Redesigning a minibinder against a SUKH-4 immunity protein

The surface we are concerned with today combines a stretch of helix, the loops on either side of it, and some neighbouring strands and loops. It belongs to our target, the SUKH-4 immunity protein of a toxin-antitoxin system from Kineosporia.

Here is the target: MEELRFGITLDDRPARVQEMGGRDFTVLGAVSSYQEIGIDAEGRLFLLDPTPSTPSLLNTTMDTFRGFLKAFDEFYAGEPAAEGEEPLVPRRKRLRLLKKQLTAVDEAAIAKDLYWCVIVEQIEDAIL

And here is the starting minibinder, 63 residues long: SKEEYKREMKIKLEDSFVYNEELNRERAVIRQEFSDEEFDEKVEEFKKKLKIKIKAKIAERIS

Modelled complex:
């Protein structure tokens, strides 16, 4: 099991197939205890939620999913390592760069109300 | 200190999970209970309440 940022996990040997919304997904991992990550026959990544049983887009490809994680790693690399430290580049500037990077990598994945849009909102609101 | 910062980030991540789960579930409820025209407004109303709740919870757990 690979552990990634935000508590996301990917299975080492994905094999389970889950049907949802009339479509088949190979289950790759999870973003939480309730939402699994599935990949369809076209290579698109979706969140599989048991309630409602409707898949929602995570990323348009595995490569863009990895690209998102890299963009977040770069954002967090600029955060102060200790309380009271000043960042080299202001957080507000790094957040603007992050949004621009996400849009360039996979604009469809940051549509309103999707998982990554909510993550960015939490970063903006200092929840994350 | 580094230990304090790491503890605070762990708490934020845990409560971010709660935020995401509660928001996802409430969207499903709102979609069933309200029209398509009302959906966005009801979701935004819930987000405002949820943000206040979660930020207060984080602040209490850090202190």

Every structure and every shift in binding was predicted by computation, and none was checked by measurement. A script chose the replacements and made each variant from the best design so far, which I will call the reference. The first reference was the starting binder, which could not be placed on the target with confidence.

E4H left the design about as good a binder, by prediction. With histidine replacing glutamate early in its first helix, the binder could be placed, and its His4 rested against the target's Glu83. That contact brought no clear advantage, so the reference stayed.

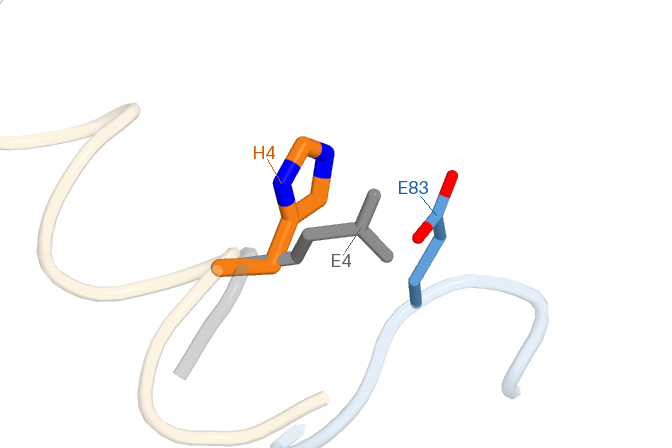
E4H near the target's Glu83, with the old side chain gray, the new one orange and target residues blue. Dashes in these pictures mark polar contacts in a single prediction; only those that persist from model to model count as bonds in the text.

In our computational screen, Y19H was predicted to weaken binding. A large aromatic side chain in the first helix became smaller and more polar, but neither design had a reliable placement, so no contact could explain the loss.

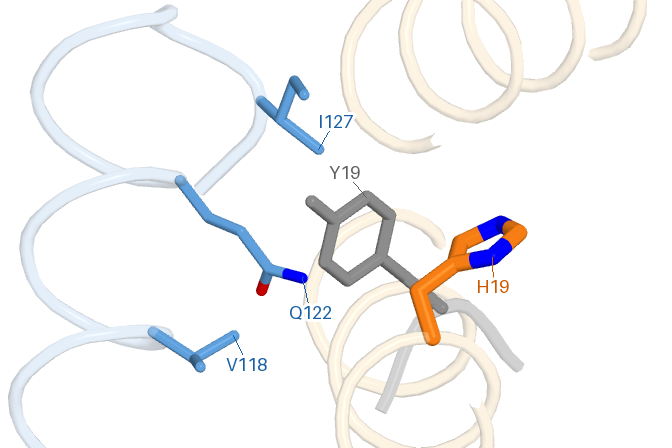
Y19H with the target's Val118, Gln122 and Ile127.

Next came Y19H+R25K+K47L, and binding dropped, per the model. The same histidine was joined by a swap of positive residues in the first helix and the loss of a charge in the second. Placement remained uncertain, and the set was discarded.

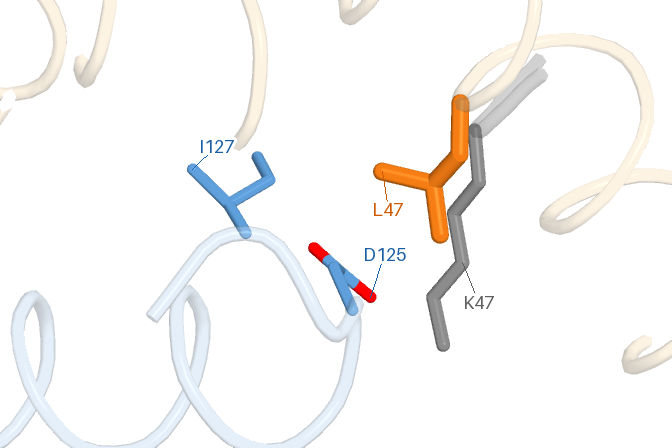
K47L near the target's Asp125 and Ile127, with the old binder laid onto the new pose.

For N24Y, predicted binding was roughly on par with the reference. Adding an aromatic ring to the first helix did not settle where the binder sat, and the asparagine stayed.

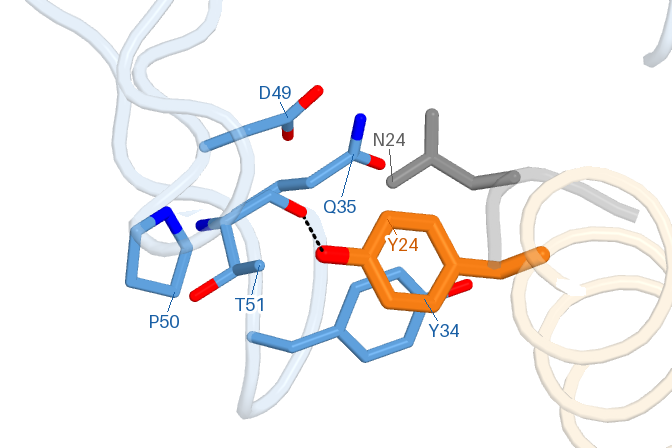
N24Y with the target's Tyr34, Gln35 and Asp49.

Relative to the reference, F17L+E21R+K55D weakened the modelled association. It removed a ring and reversed two charges at once. With no trustworthy placement, I cannot say which mattered.

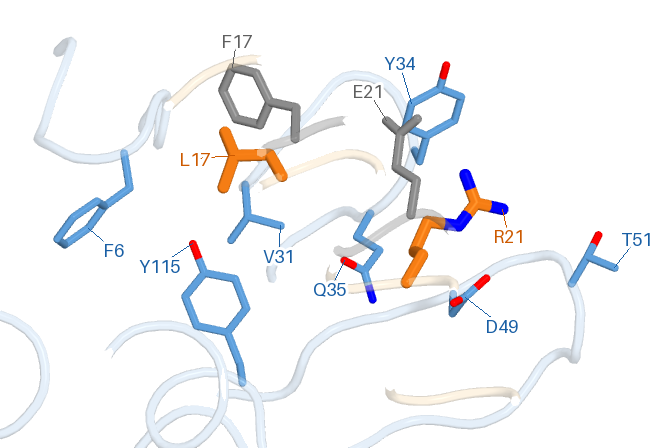
F17L+E21R with target residues including Phe6, Tyr34 and Asp49.

Looking at K51V, the computed verdict was favorable, and this variant became the reference. The binder now took a definite position, with Val51 of its second helix against the target's Asp125. A compact side chain may have fitted there better than a long, flexible lysine, despite the acidic neighbour.

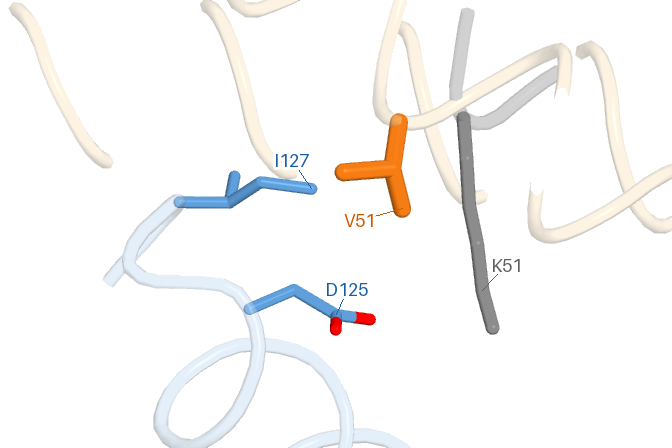
K51V with the target's Asp125 and Ile127.

S16N made for a far weaker predicted binder. In the reference, Ser16 of the binder's first helix hydrogen-bonded to the target's Gln122 and lay against its Leu128. With asparagine, the binder lost its definite position. Asparagine can form hydrogen bonds too, so I infer that size and geometry mattered.

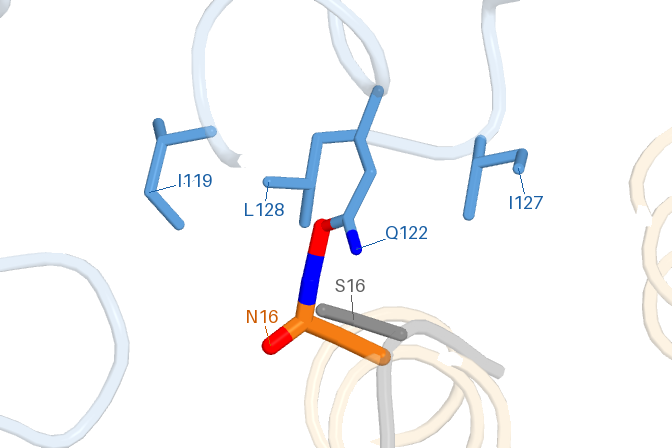
S16N with the target's Ile119, Gln122, Ile127 and Leu128.

In the screen, S16V+R27L+K47R was predicted to weaken binding greatly, and placement again became uncertain. Valine removed the hydroxyl of the binder's Ser16. But the binder's Arg27 had also grazed the target's Asp113, and its Lys47 had formed a salt bridge with the target's Glu121, so the blame could not be assigned.

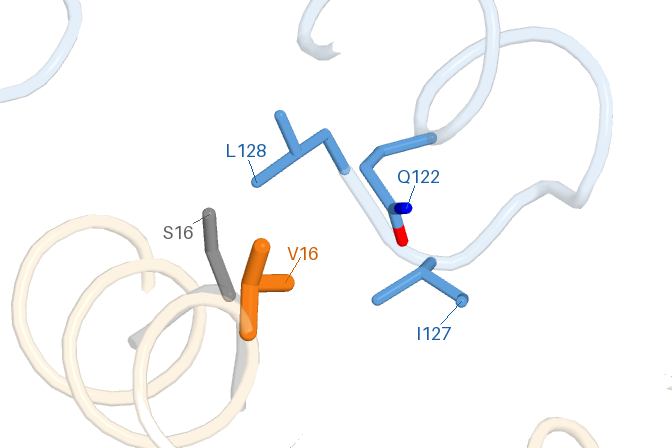
S16V with the target's Gln122, Ile127 and Leu128.

R27A was tried, and modelled binding fell sharply. The first-helix arginine had only brushed the target's Asp113, yet cutting it back to alanine left no reliable placement. So faint a contact did not explain so large a loss.

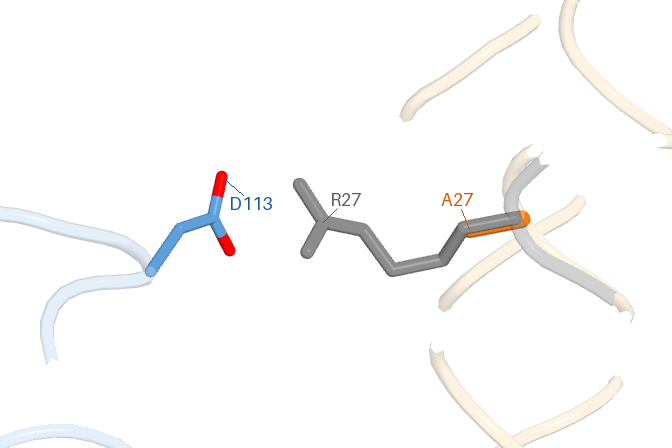
R27A near the target's Asp113, with the variant laid onto the earlier design's pose.

With E21R alone, predicted binding was stronger than that of the reference, and the replacement was carried forward. Both glutamate and arginine merely skimmed the target's Tyr34, leaving the reason unclear. Notice that this replacement had earlier been part of a losing trio: a group can hide a useful member.

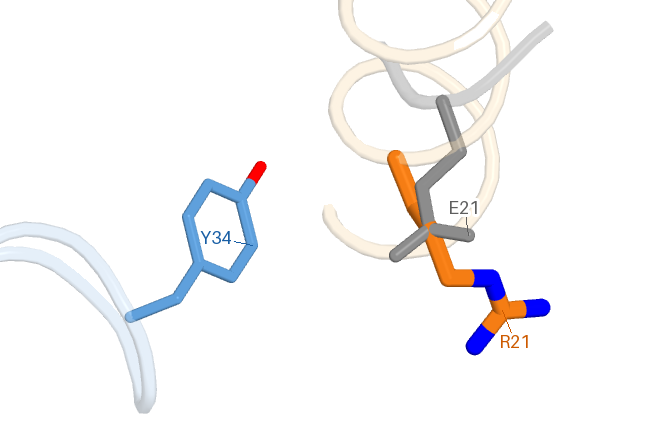
E21R beside the target's Tyr34.

Compared with that new reference, I62V strengthened the computed association and was kept. Neither side chain, at the end of the second helix, made lasting contact with the target. Elsewhere, the binder's Arg27 gained a hydrogen bond to the backbone of the target's Asp113, so the benefit may have been indirect.

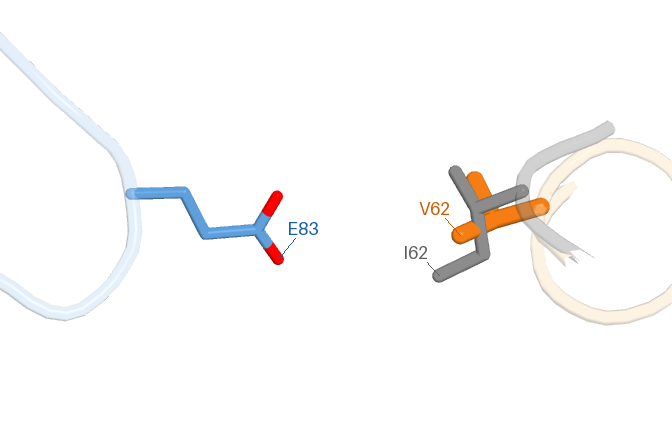
I62V with the target's Glu83.

For K12R+R27Y+E44W, the predicted verdict was unfavorable. The binder's Arg12 kept the lysine's contact with the target's Leu128 and formed a salt bridge to its Glu79, but approached its positive Arg91. The binder's Tyr27 lost the backbone hydrogen bond. Its Trp44 shed nearby repulsions but gave up a salt bridge to the target's Lys112, which paired with the binder's Asp40 instead. The lost polar contacts plausibly outweighed the gains.

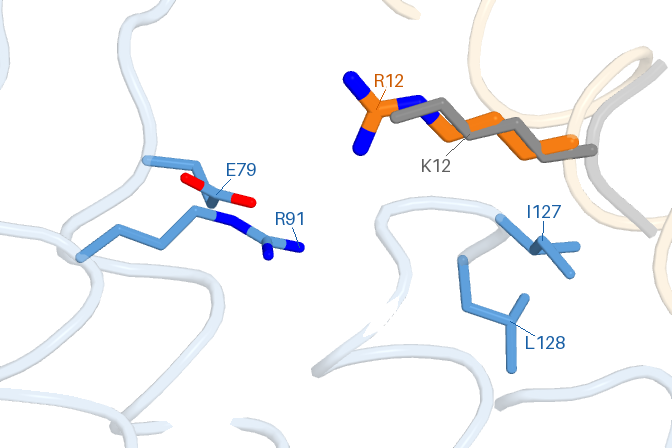
K12R with the target's Glu79, Arg91, Ile127 and Leu128.

E8Y left the design a much weaker binder in the model. Locally it looked sensible, since a first-helix glutamate near the target's like-charged Glu83 became a ring resting on that residue. Farther away, however, the binder's Arg27 lost its hydrogen bond and its Glu44 lost its salt bridge, while its Lys12 neared the target's Arg91. The whole interface seemed to have shifted, and new bonds to the target's Leu128 and Lys112 apparently did not compensate.

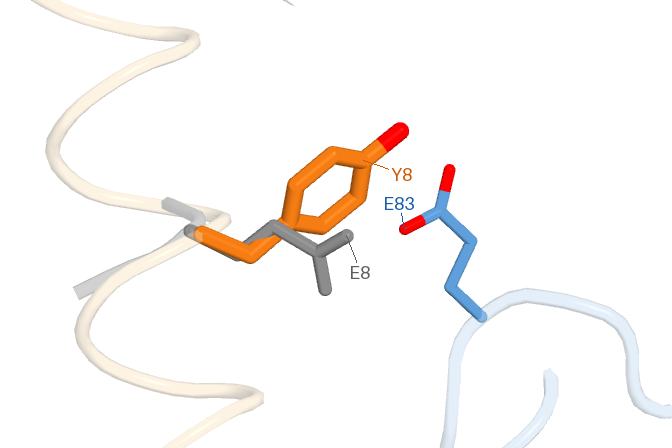
E8Y beside the target's Glu83.

Our screen predicted that D15V would weaken binding severely. The aspartate had only grazed the target's Ile127, and valine made no persistent contact. The binder's Arg27 again lost its hydrogen bond, though other contacts formed. Perhaps this first-helix position was better served by a negative charge than by a branched, oily group.

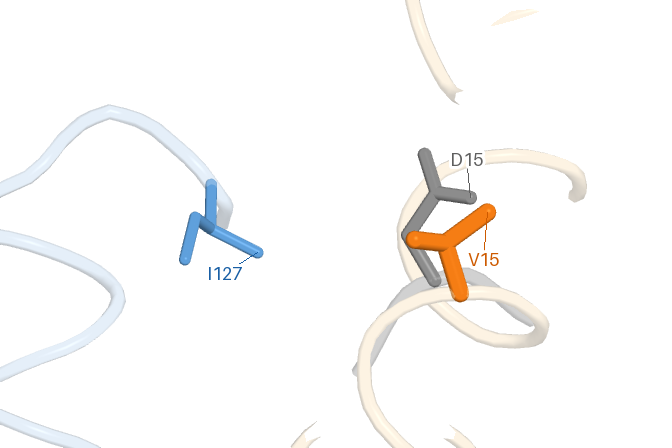
D15V beside the target's Ile127.

Then came L13I; binding rose, per the model, and the reference was updated. Both isomers leaned from the first helix onto the target's Phe6, while the binder's Arg21 gained a backbone hydrogen bond with the target's Tyr34. The different branching may have seated the helix more comfortably.

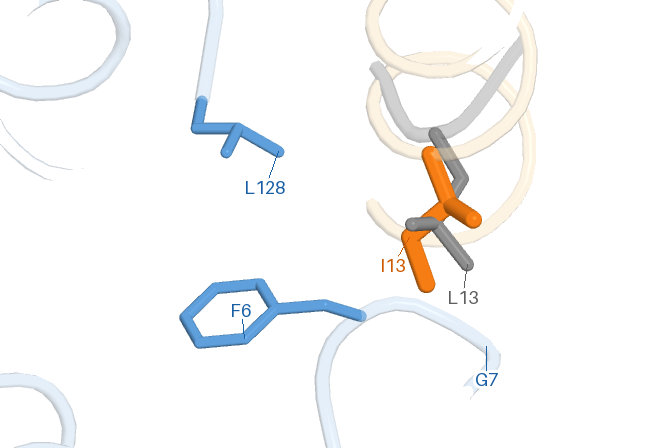
L13I with the target's Phe6, Gly7 and Leu128.

For K12R+D15E+A28V, expected binding exceeded that of the reference, and all three were adopted. Where lysine had lain against the target's Leu128, the binder's Arg12 lay against the target's Ile127 and hydrogen-bonded to the backbone there and at Ala126. Arginine's several donors suit exposed backbone carbonyls. The binder's Glu15 and Val28 lost their predecessors' faint contacts, and the target's Lys112 switched its salt bridge from the binder's Glu44 to Asp40. Arginine offered the most visible explanation, but it was never tested alone.

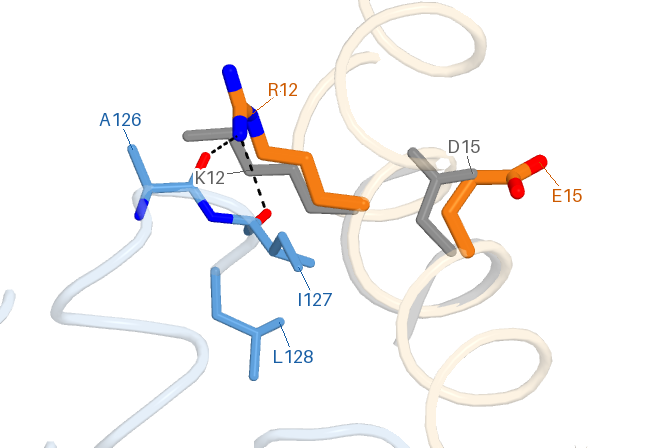
K12R+D15E with the target's Ala126, Ile127 and Leu128.

Relative to the reference, K2R+F17A+R27M strengthened the predicted association and was carried forward. Binder position 2 stayed clear of the target. At position 17, phenylalanine had touched the target's Ser32, whereas alanine met its Tyr34. The binder's Met27 still lay against the target's Asp113, without arginine's salt bridge. Meanwhile the binder's Glu44 regained its bridge, along with nearby repulsions, and its Arg21 lost the backbone hydrogen bond. No single replacement could take the credit.

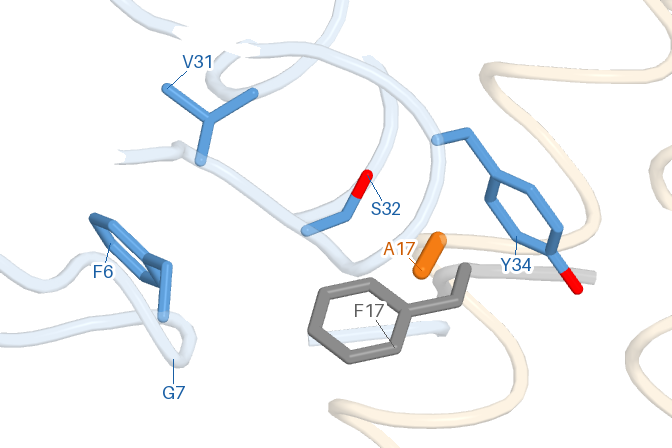
F17A with target residues including Phe6, Ser32 and Tyr34.

Turning to R2L+K47L+K55Q, the computed verdict was strongly unfavorable. Binder position 2 still made no lasting contact, and glutamine at 55 preserved the hydrogen bond to the backbone of the target's Asp125. The binder's Lys47, however, had bridged the target's Asp113 and Glu121, and leucine scarcely reached the latter. The binder's Glu44 lost its bridge too. Removing a positive charge from this acidic patch was the likeliest cause, though it was not isolated.

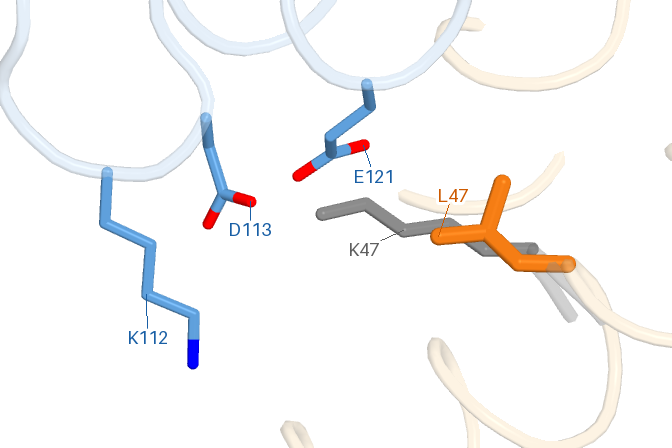
K47L with the target's Lys112, Asp113 and Glu121.

L23Y left a weaker binder, by prediction. The first-helix tyrosine kept leucine's contact with the target's Val118 and added a hydrogen bond to its Asp113, but the binder's Glu44 lost its bridge to the target's Lys112. The larger ring may have disturbed the neighbouring charges at a cost the new bond could not repay.

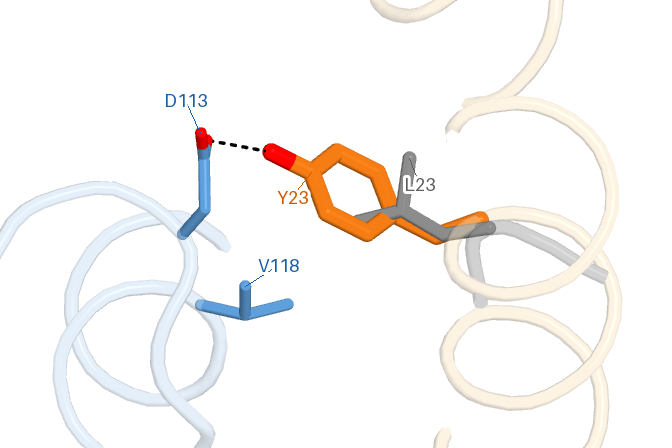
L23Y with the target's Asp113 and Val118.

The best design overall therefore carried K2R+K12R+L13I+D15E+F17A+E21R+R27M+A28V+K51V+I62V. It had a confidently modelled interface and was predicted to bind far better than the start.

Here is its sequence: SREEYKREMKIRIEESAVYNRELNREMVVIRQEFSDEEFDEKVEEFKKKLVIKIKAKIAERVS

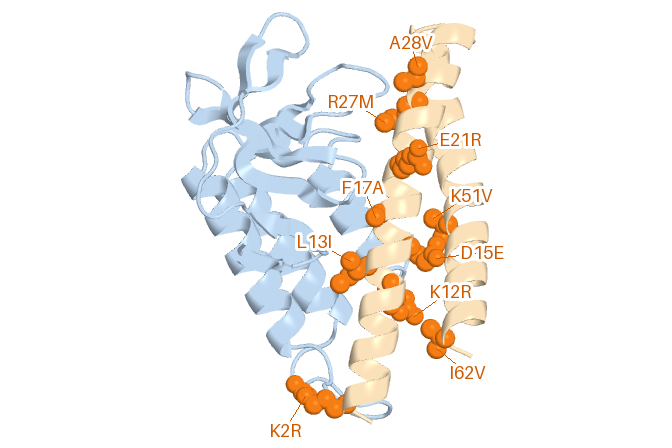
The final complex, with the target pale blue, the binder pale orange and side chains that differ from the start as orange spheres.

So what did this target want? Along the binder's first helix, the predictions favored a small serine at 16, which joined the binder's Asn20 in hydrogen bonding to the target's Gln122. They favored isoleucine at 13 against the target's Phe6, and tyrosine at 19 and leucine at 23 over its Val118. Arginine suited 21, beside the target's Tyr34. With support only from grouped replacements, they also accepted alanine at 17 and arginine at 12, the latter reaching the target's terminal backbone. Position 27 seemed to need a long, flexible side chain, arginine or methionine.

Along the second helix, the predictions favored valine at 51, which gathered with the binder's Ile54 and Ile58 around the target's Ile127, and lysine at 47 facing the target's Asp113 and Glu121. They argued against enlarging binder positions 16 or 23, truncating 27, or trading the acids at 8 and 15 for hydrophobic residues, even where a new local contact looked attractive.